Nanobody edits against a bacterial acylphosphatase

The target was a bacterial acylphosphatase, a small enzyme that hydrolyses acyl phosphates. The site covered two helices, one carrying Y24, W28 and R31 and the other R59, R62, L63, W65 and G66, and continued through the loop from G67 to V73 into strand residue E74.

Target sequence: MPEPTERLEAVVTGRVQGVGFRRYVARWARRLALAGWVRNEPDGSVRLVAEGDRAALDRLTRLLWGGPPTADVEAVQGDRGPTEGEGGFRIDR

Starting binder, a 114-residue nanobody: QVQLVESGGGLVQAGGSLRLSCAASGSISNVYFLGWYRQAPGKQRELVAAIVRSGKLLYADSVKGRFTLSRDNAKNTVYLQMNSLKPEDTAVYYCNVDSDDPYWGQGTQVTVSS

Here is the predicted structure of the unmutated complex.
Amino acid sequence: MPEPTERLEAVVTGRVQGVGFRRYVARWARRLALAGWVRNEPDGSVRLVAEGDRAALDRLTRLLWGGPPTADVEAVQGDRGPTEGEGGFRIDR
Amino acid sequence: QVQLVESGGGLVQAGGSLRLSCAASGSISNVYFLGWYRQAPGKQRELVAAIVRSGKLLYADSVKGRFTLSRDNAKNTVYLQMNSLKPEDTAVYYCNVDSDDPYWGQGTQVTVSS
């Protein structure tokens, strides 16, 4: 049986803007068949939403900690909940 | 492909120590995430400790100060030193390496008697 789908809402802090982080997230999310979006926040953080199976979301969370080579991730804060019907994965500025 | 082989599990009295090893068949020096999970009967698998690509160490609150994660890149091996063990630490411990693909070991049993 496939795992039920979930929604991850996450905020990533550290040196994470201007370092290719959003492209990194979108690449992995698409490879993991996750729907949602990622954007830079005015406070310097990166916010994202991802929906899909639990195993894919767990893996995305591990990959967020890794980041692209030029990033320095200090924290990943995430919350899980029911899906809201995201389609595709996009960079939302 | 990377194969992971865990060792070092066993039965130990509360307050004792164990050192888990995870030997990888390939390089672990440039991966996104590298560490240990555990699963007790009837519970979900949980993160215990990890090294992320930046070198930052992550520990579950329940093991902070008692467990130490390290690695030896020359031997492609990651270690979990577990001190001051408690019965609550009883679980199967799994090694995880996450790179372009995720890899998991078969698990090693740790049993802590009171």

Numbering is sequential along each chain, not by an antibody scheme. All structures and outcomes here were computed, with no assay behind them. A script chose the edits, all in the binder, and each variant was built on the running best and compared with it.

The first variant, F33L/D100L, ranked worse than the starting design. Binder F33 in CDR1 had lain against target R62 and W65, and D100 in CDR3 had made backbone hydrogen bonds to target R31 and R59. The variant could not be placed with confidence. Losing an aromatic ring or an acid near arginines could each have hurt.

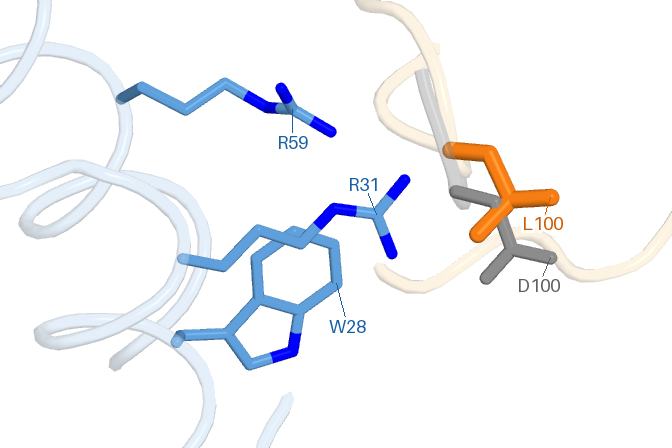
D100L near target W28, R31 and R59, with the old side chain gray, the new one orange and target residues blue. Only one of the repeated predictions is pictured each time, with dashes for its possible hydrogen bonds; the text counts only contacts that most of the models share.

K56R/D98E ranked better and became the running best. In CDR2, binder K56 had only rested on target W65 and E74. R56 stayed against E74 and added a salt bridge to target D72 and a hydrogen bond to the V73 backbone, bonds that suit arginine's broad guanidinium group. In CDR3, E98 kept the salt bridges of D98 to target R59 and R62, and its longer chain now lay against both arginines instead of R59 alone. Either edit, or both, may have supplied the gain.

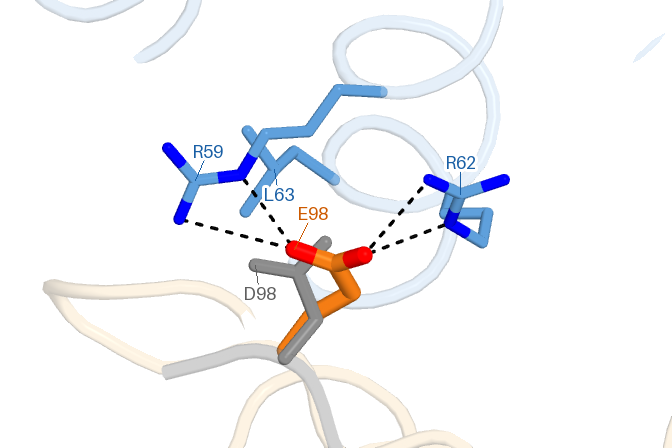
D98E beside target R59, R62 and L63.

V52D/P102V ranked far worse, with no reliable model of the complex. Binder V52 in CDR2 had touched target W65, and P102 in CDR3 had touched target R59. Pressing a charged aspartate against tryptophan was a plausible cost, since the acid would shed water without gaining an opposite charge, but the proline edit may also have contributed.

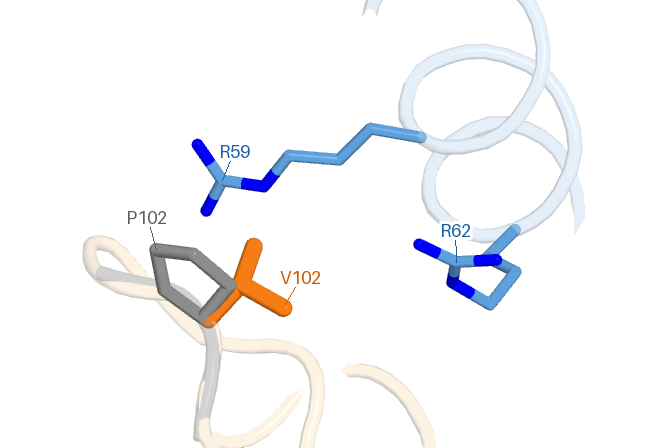
P102V near target R59 and R62, with the variant laid onto the earlier design's pose.

Y32R/R53V ranked worse. Binder Y32 in CDR1 had covered target Y24, W28, L63 and G66. R32 hydrogen-bonded to Y24 and still touched G66, but left W28 and L63. In CDR2, R53 had lain along target G66 and P69 and hydrogen-bonded to the G67 backbone, whereas V53, with no polar group, kept only G66. Binder R56 also lost its salt bridge to D72. The one new bond apparently did not repay these losses.

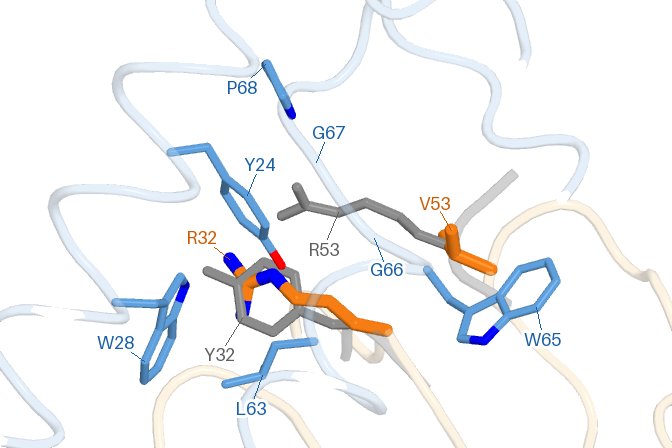
Y32R/R53V with target Y24, W28, L63 and the stretch from W65 to P68.

With Y32F/F33Q, the design ranked worse. Binder F32 retained target Y24, W28 and L63, losing only G66, while Q33 merely grazed the R62 and W65 that F33 had covered. Elsewhere, binder S54 met target D72, but R53 came away from G66 and E98 packed less against R59. The missing ring at 33 seemed the likelier cause, though neither edit was tested alone.

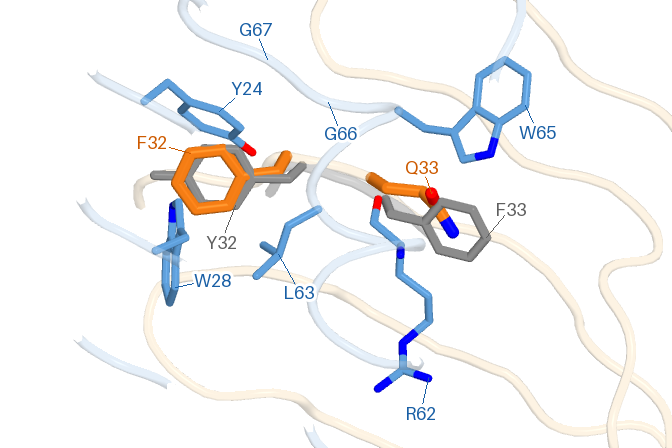
Y32F/F33Q among target Y24, W28, R62, L63 and W65.

S99N/P102V ranked far worse. Binder S99 in CDR3 had made a backbone hydrogen bond to target R59, and N99 lacked it, only brushing W28, R59 and L63. V102 touched R59 as the proline had, but binder E98 no longer packed against that arginine. A bulkier residue at 99 may have shifted the loop out of position.

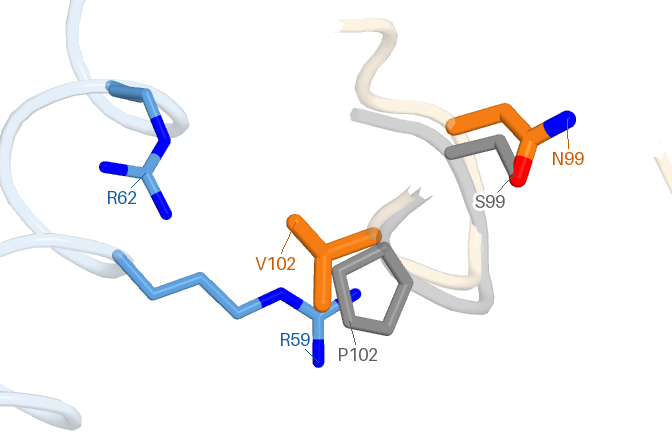
S99N/P102V near target R59 and R62.

Y32K on its own ranked worse. The lysine reached target Y24 and L63 but not W28 or G66. Binder R53 gained a hydrogen bond to the G66 backbone, while S99 lost its bond to target R59. A thin, charged chain was probably a poor substitute for a flat ring on this largely hydrophobic patch.

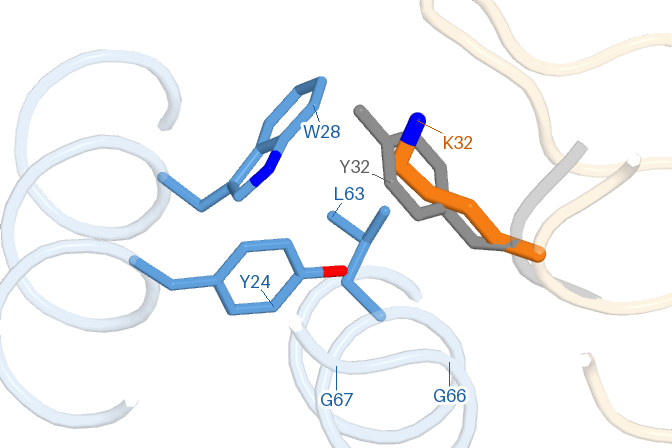
Y32K facing target Y24, W28, L63, G66 and G67.

V52I ranked about the same and was not kept. The extra carbon let binder I52 reach target V73 as well as W65. Binder S54 picked up target D72, while E98 lost its packing against R59. The position evidently had room for a slightly larger aliphatic side chain, without a clear benefit.

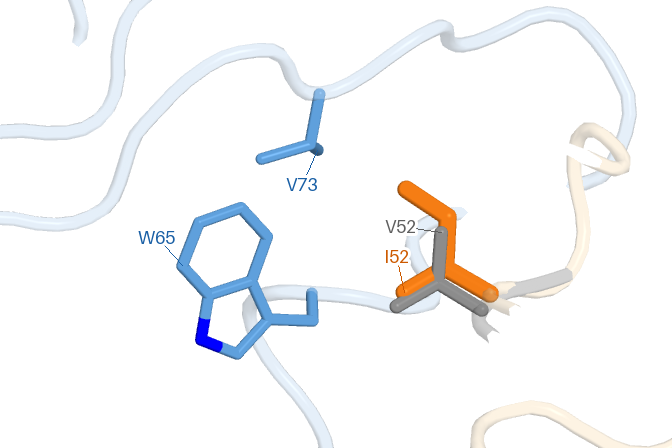
V52I beside target W65 and V73.

The pair R53K/L58P ranked worse. Binder K53 preserved the G66 contact and the hydrogen bond to the target G67 backbone, but no longer reached P69. P58 in CDR2 touched target W65 as leucine had, and binder Y32 lost W28. The thinner coverage may have mattered, as may proline's constraint on the binder backbone.

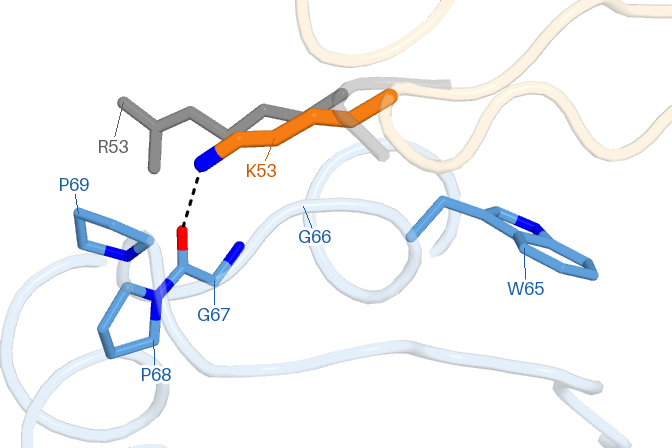
R53K along the target stretch from W65 to P69.

E98L ranked far worse, and this single edit left the binder without a dependable pose. E98 had paired with both target R59 and R62. Leucine offers a hydrocarbon surface but no charge, so the result suggested that neutralising these arginines was central to the predicted binding.

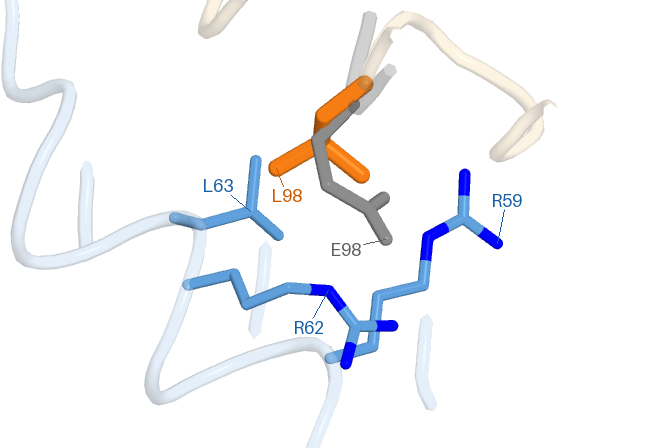
E98L next to target R59, R62 and L63.

S99A/P102V ranked worse. Binder A99 kept the backbone hydrogen bond to target R59 and V102 still touched it, so the contacts did not explain the drop. The loss was smaller than with S99N/P102V, which suggested that alanine fitted position 99 more easily than asparagine. Whether the missing hydroxyl or the valine caused it remained open.

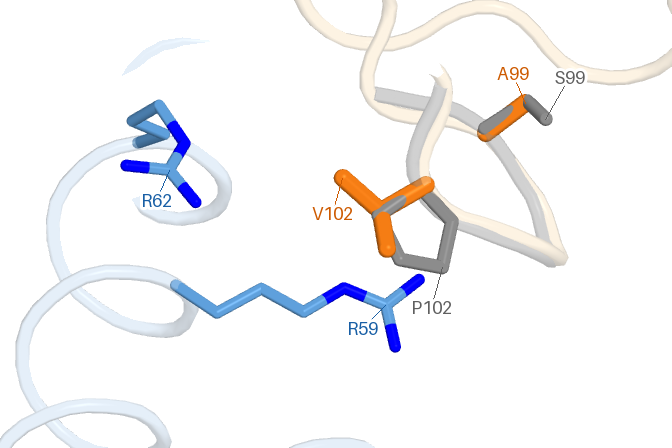
S99A/P102V near target R59 and R62.

R53S/D101N also ranked worse. Binder S53 hydrogen-bonded to the backbone of target G66 and G67 but gave up the arginine's packing along G66 and P69, and R56 lost its bond to the V73 backbone. Position 101 in CDR3 hardly met target R59 with either residue. Reduced loop coverage could account for the result, as could removing a negative charge near an arginine-rich surface.

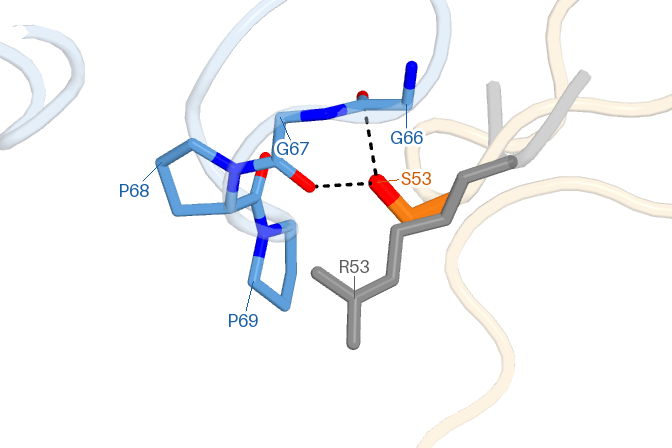
R53S beside target G66, G67, P68 and P69.

Combined as R53S/E98L, two edits seen earlier ranked far worse, and the binder's placement was uncertain. The variant removed both the arginine that had lain along the target loop and the acid that had bridged target R59 and R62. E98L alone had already caused a large drop, so this said little about serine at 53.

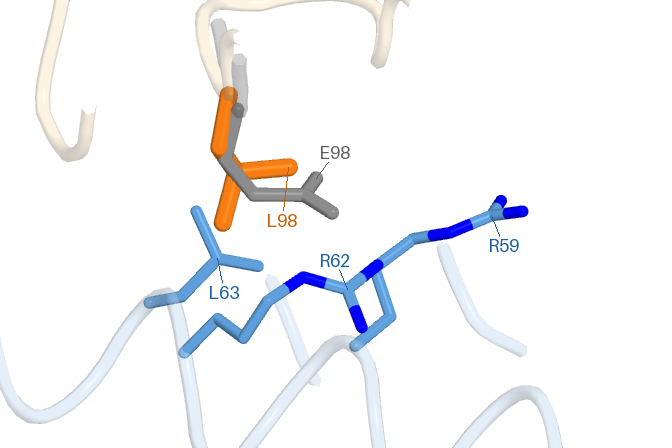
E98L with target R59, R62 and L63.

V52Y ranked far worse and gave no trustworthy complex. Binder V52 had sat against target W65, where isoleucine had also fitted. Tyrosine is much larger and more rigid, and probably found no room there, although no clash could be confirmed without a reliable pose.

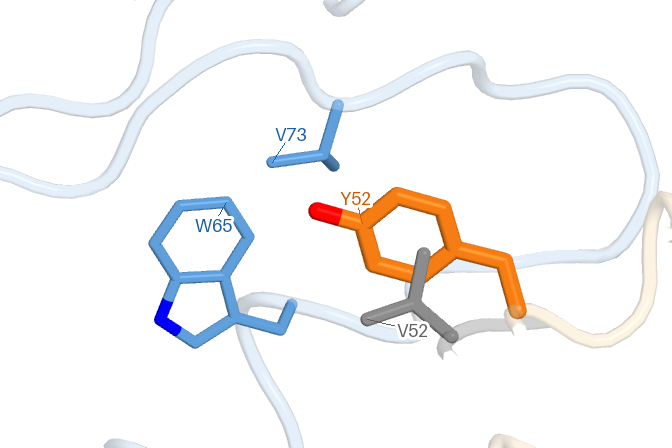
V52Y near target W65 and V73.

L58R/E98K ranked far worse, again with no convincing placement. It put a charge where binder L58 had touched target W65, and reversed the charge facing target R59 and R62. Repulsion between K98 and those arginines would fit the E98L result, but the share of L58R was unknown.

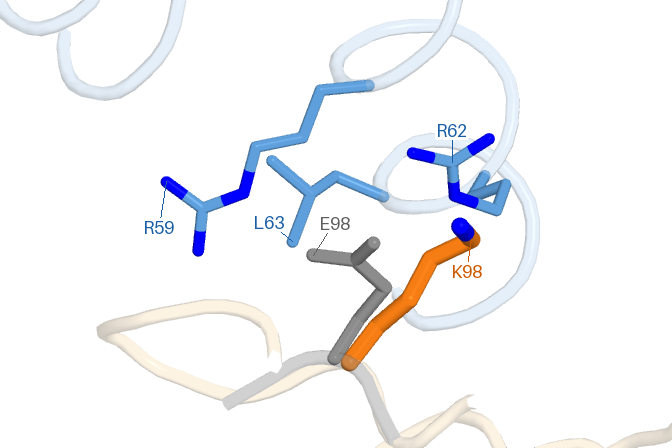
E98K near target R59, R62 and L63, with the variant laid onto the earlier design's pose.

F33W/V52I ranked better, and both edits joined K56R/D98E in the running best. The partners were unchanged: binder W33 lay against target R62 and W65, and I52 against W65. Because V52I alone had made no clear difference, the gain pointed to the tryptophan, at least alongside I52. Its larger ring may have covered the arginine and the target's own tryptophan more fully.

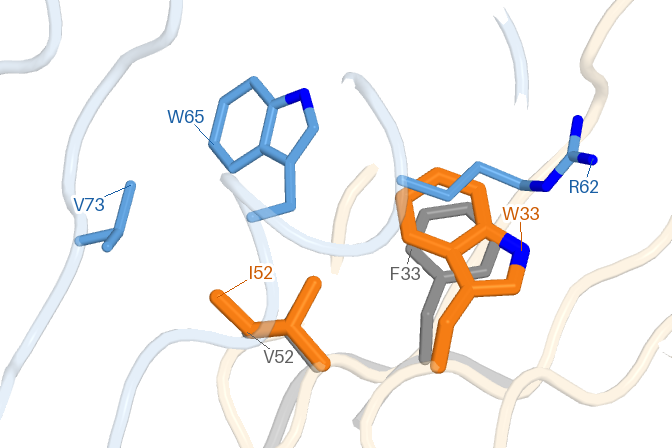
F33W/V52I with target R62, W65 and V73.

On that background, Y32K/R56K ranked worse. Binder K32 touched target Y24, W28 and L63 just as the tyrosine now did, but S99 lost its backbone hydrogen bond to R59, as it had with Y32K alone. K56 gave up the salt bridge to target D72 and the bond to the V73 backbone, making only glancing contact with W65, V73 and E74. Positive charge alone seemed insufficient to hold those bonds, though Y32K could have explained the drop by itself.

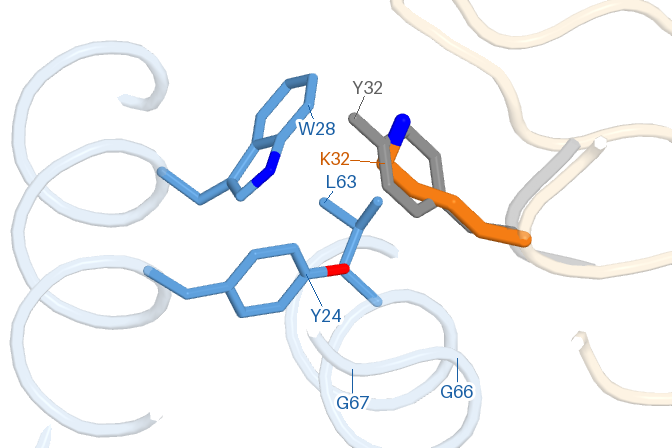
Y32K among target Y24, W28, L63, G66 and G67.

P102S ranked better and was carried forward. Binder S102 touched target R59 as the proline had, and neighbouring D101 gained a backbone hydrogen bond to R59. A small, flexible residue may have let CDR3 settle around the arginine. The variants containing P102V had shown no such benefit, but each also carried another edit.

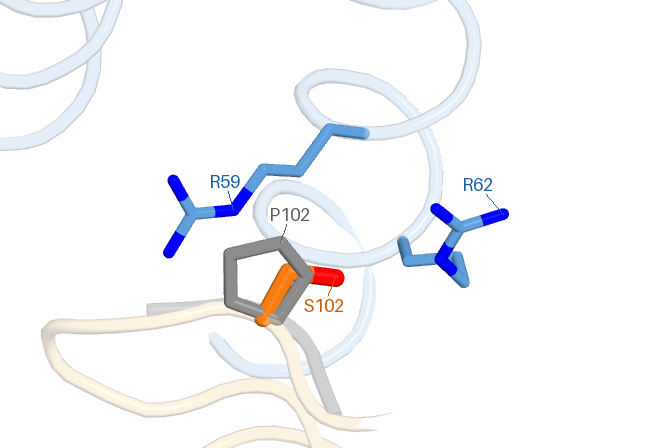
P102S beside target R59 and R62.

The best design overall was therefore F33W/V52I/K56R/D98E/P102S. It ranked far better than the start and had a confidently predicted interface, in which binder N96 also hydrogen-bonded to target R62 and framework residue Y37 rested against it.

Final sequence: QVQLVESGGGLVQAGGSLRLSCAASGSISNVYWLGWYRQAPGKQRELVAAIIRSGRLLYADSVKGRFTLSRDNAKNTVYLQMNSLKPEDTAVYYCNVESDDSYWGQGTQVTVSS

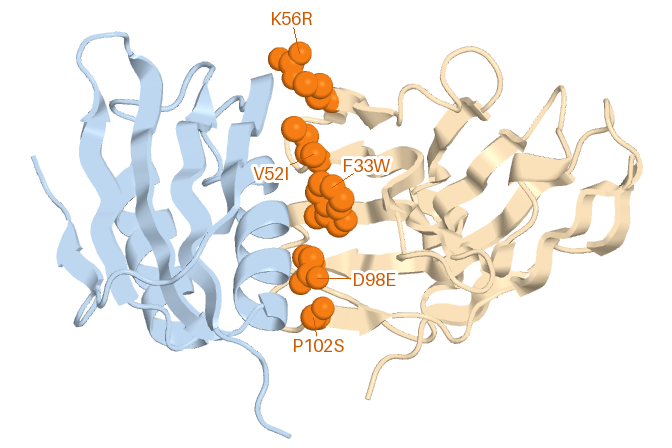
The whole final complex, with the target pale blue, the binder pale orange and side chains that differ from the start as orange spheres.

Against this target, the predictions favored above all an acid at binder position 98, paired with target R59 and R62, with glutamate in the best design. Around it they favored serine at 99 and 102, in a CDR3 whose backbone hydrogen-bonded to R59 from positions 99 to 101. The hydrophobic surface was best covered by tyrosine at binder 32, over target Y24, W28 and L63, and tryptophan at 33, over R62 and W65. Valine or isoleucine at 52 and leucine at 58 completed the contact with W65. Along the target loop, the favored designs had arginine at binder 53, facing G66 to P69, and at 56, facing D72 and V73.

The clearest things to avoid, each shown by a single edit, were leucine in place of the acid at 98, a bulky ring at 52 and lysine at 32. Evidence from paired edits was less certain, but also argued against positive charge at 98, an acid at 52, non-aromatic residues at 33, asparagine at 99 and replacing either CDR2 arginine.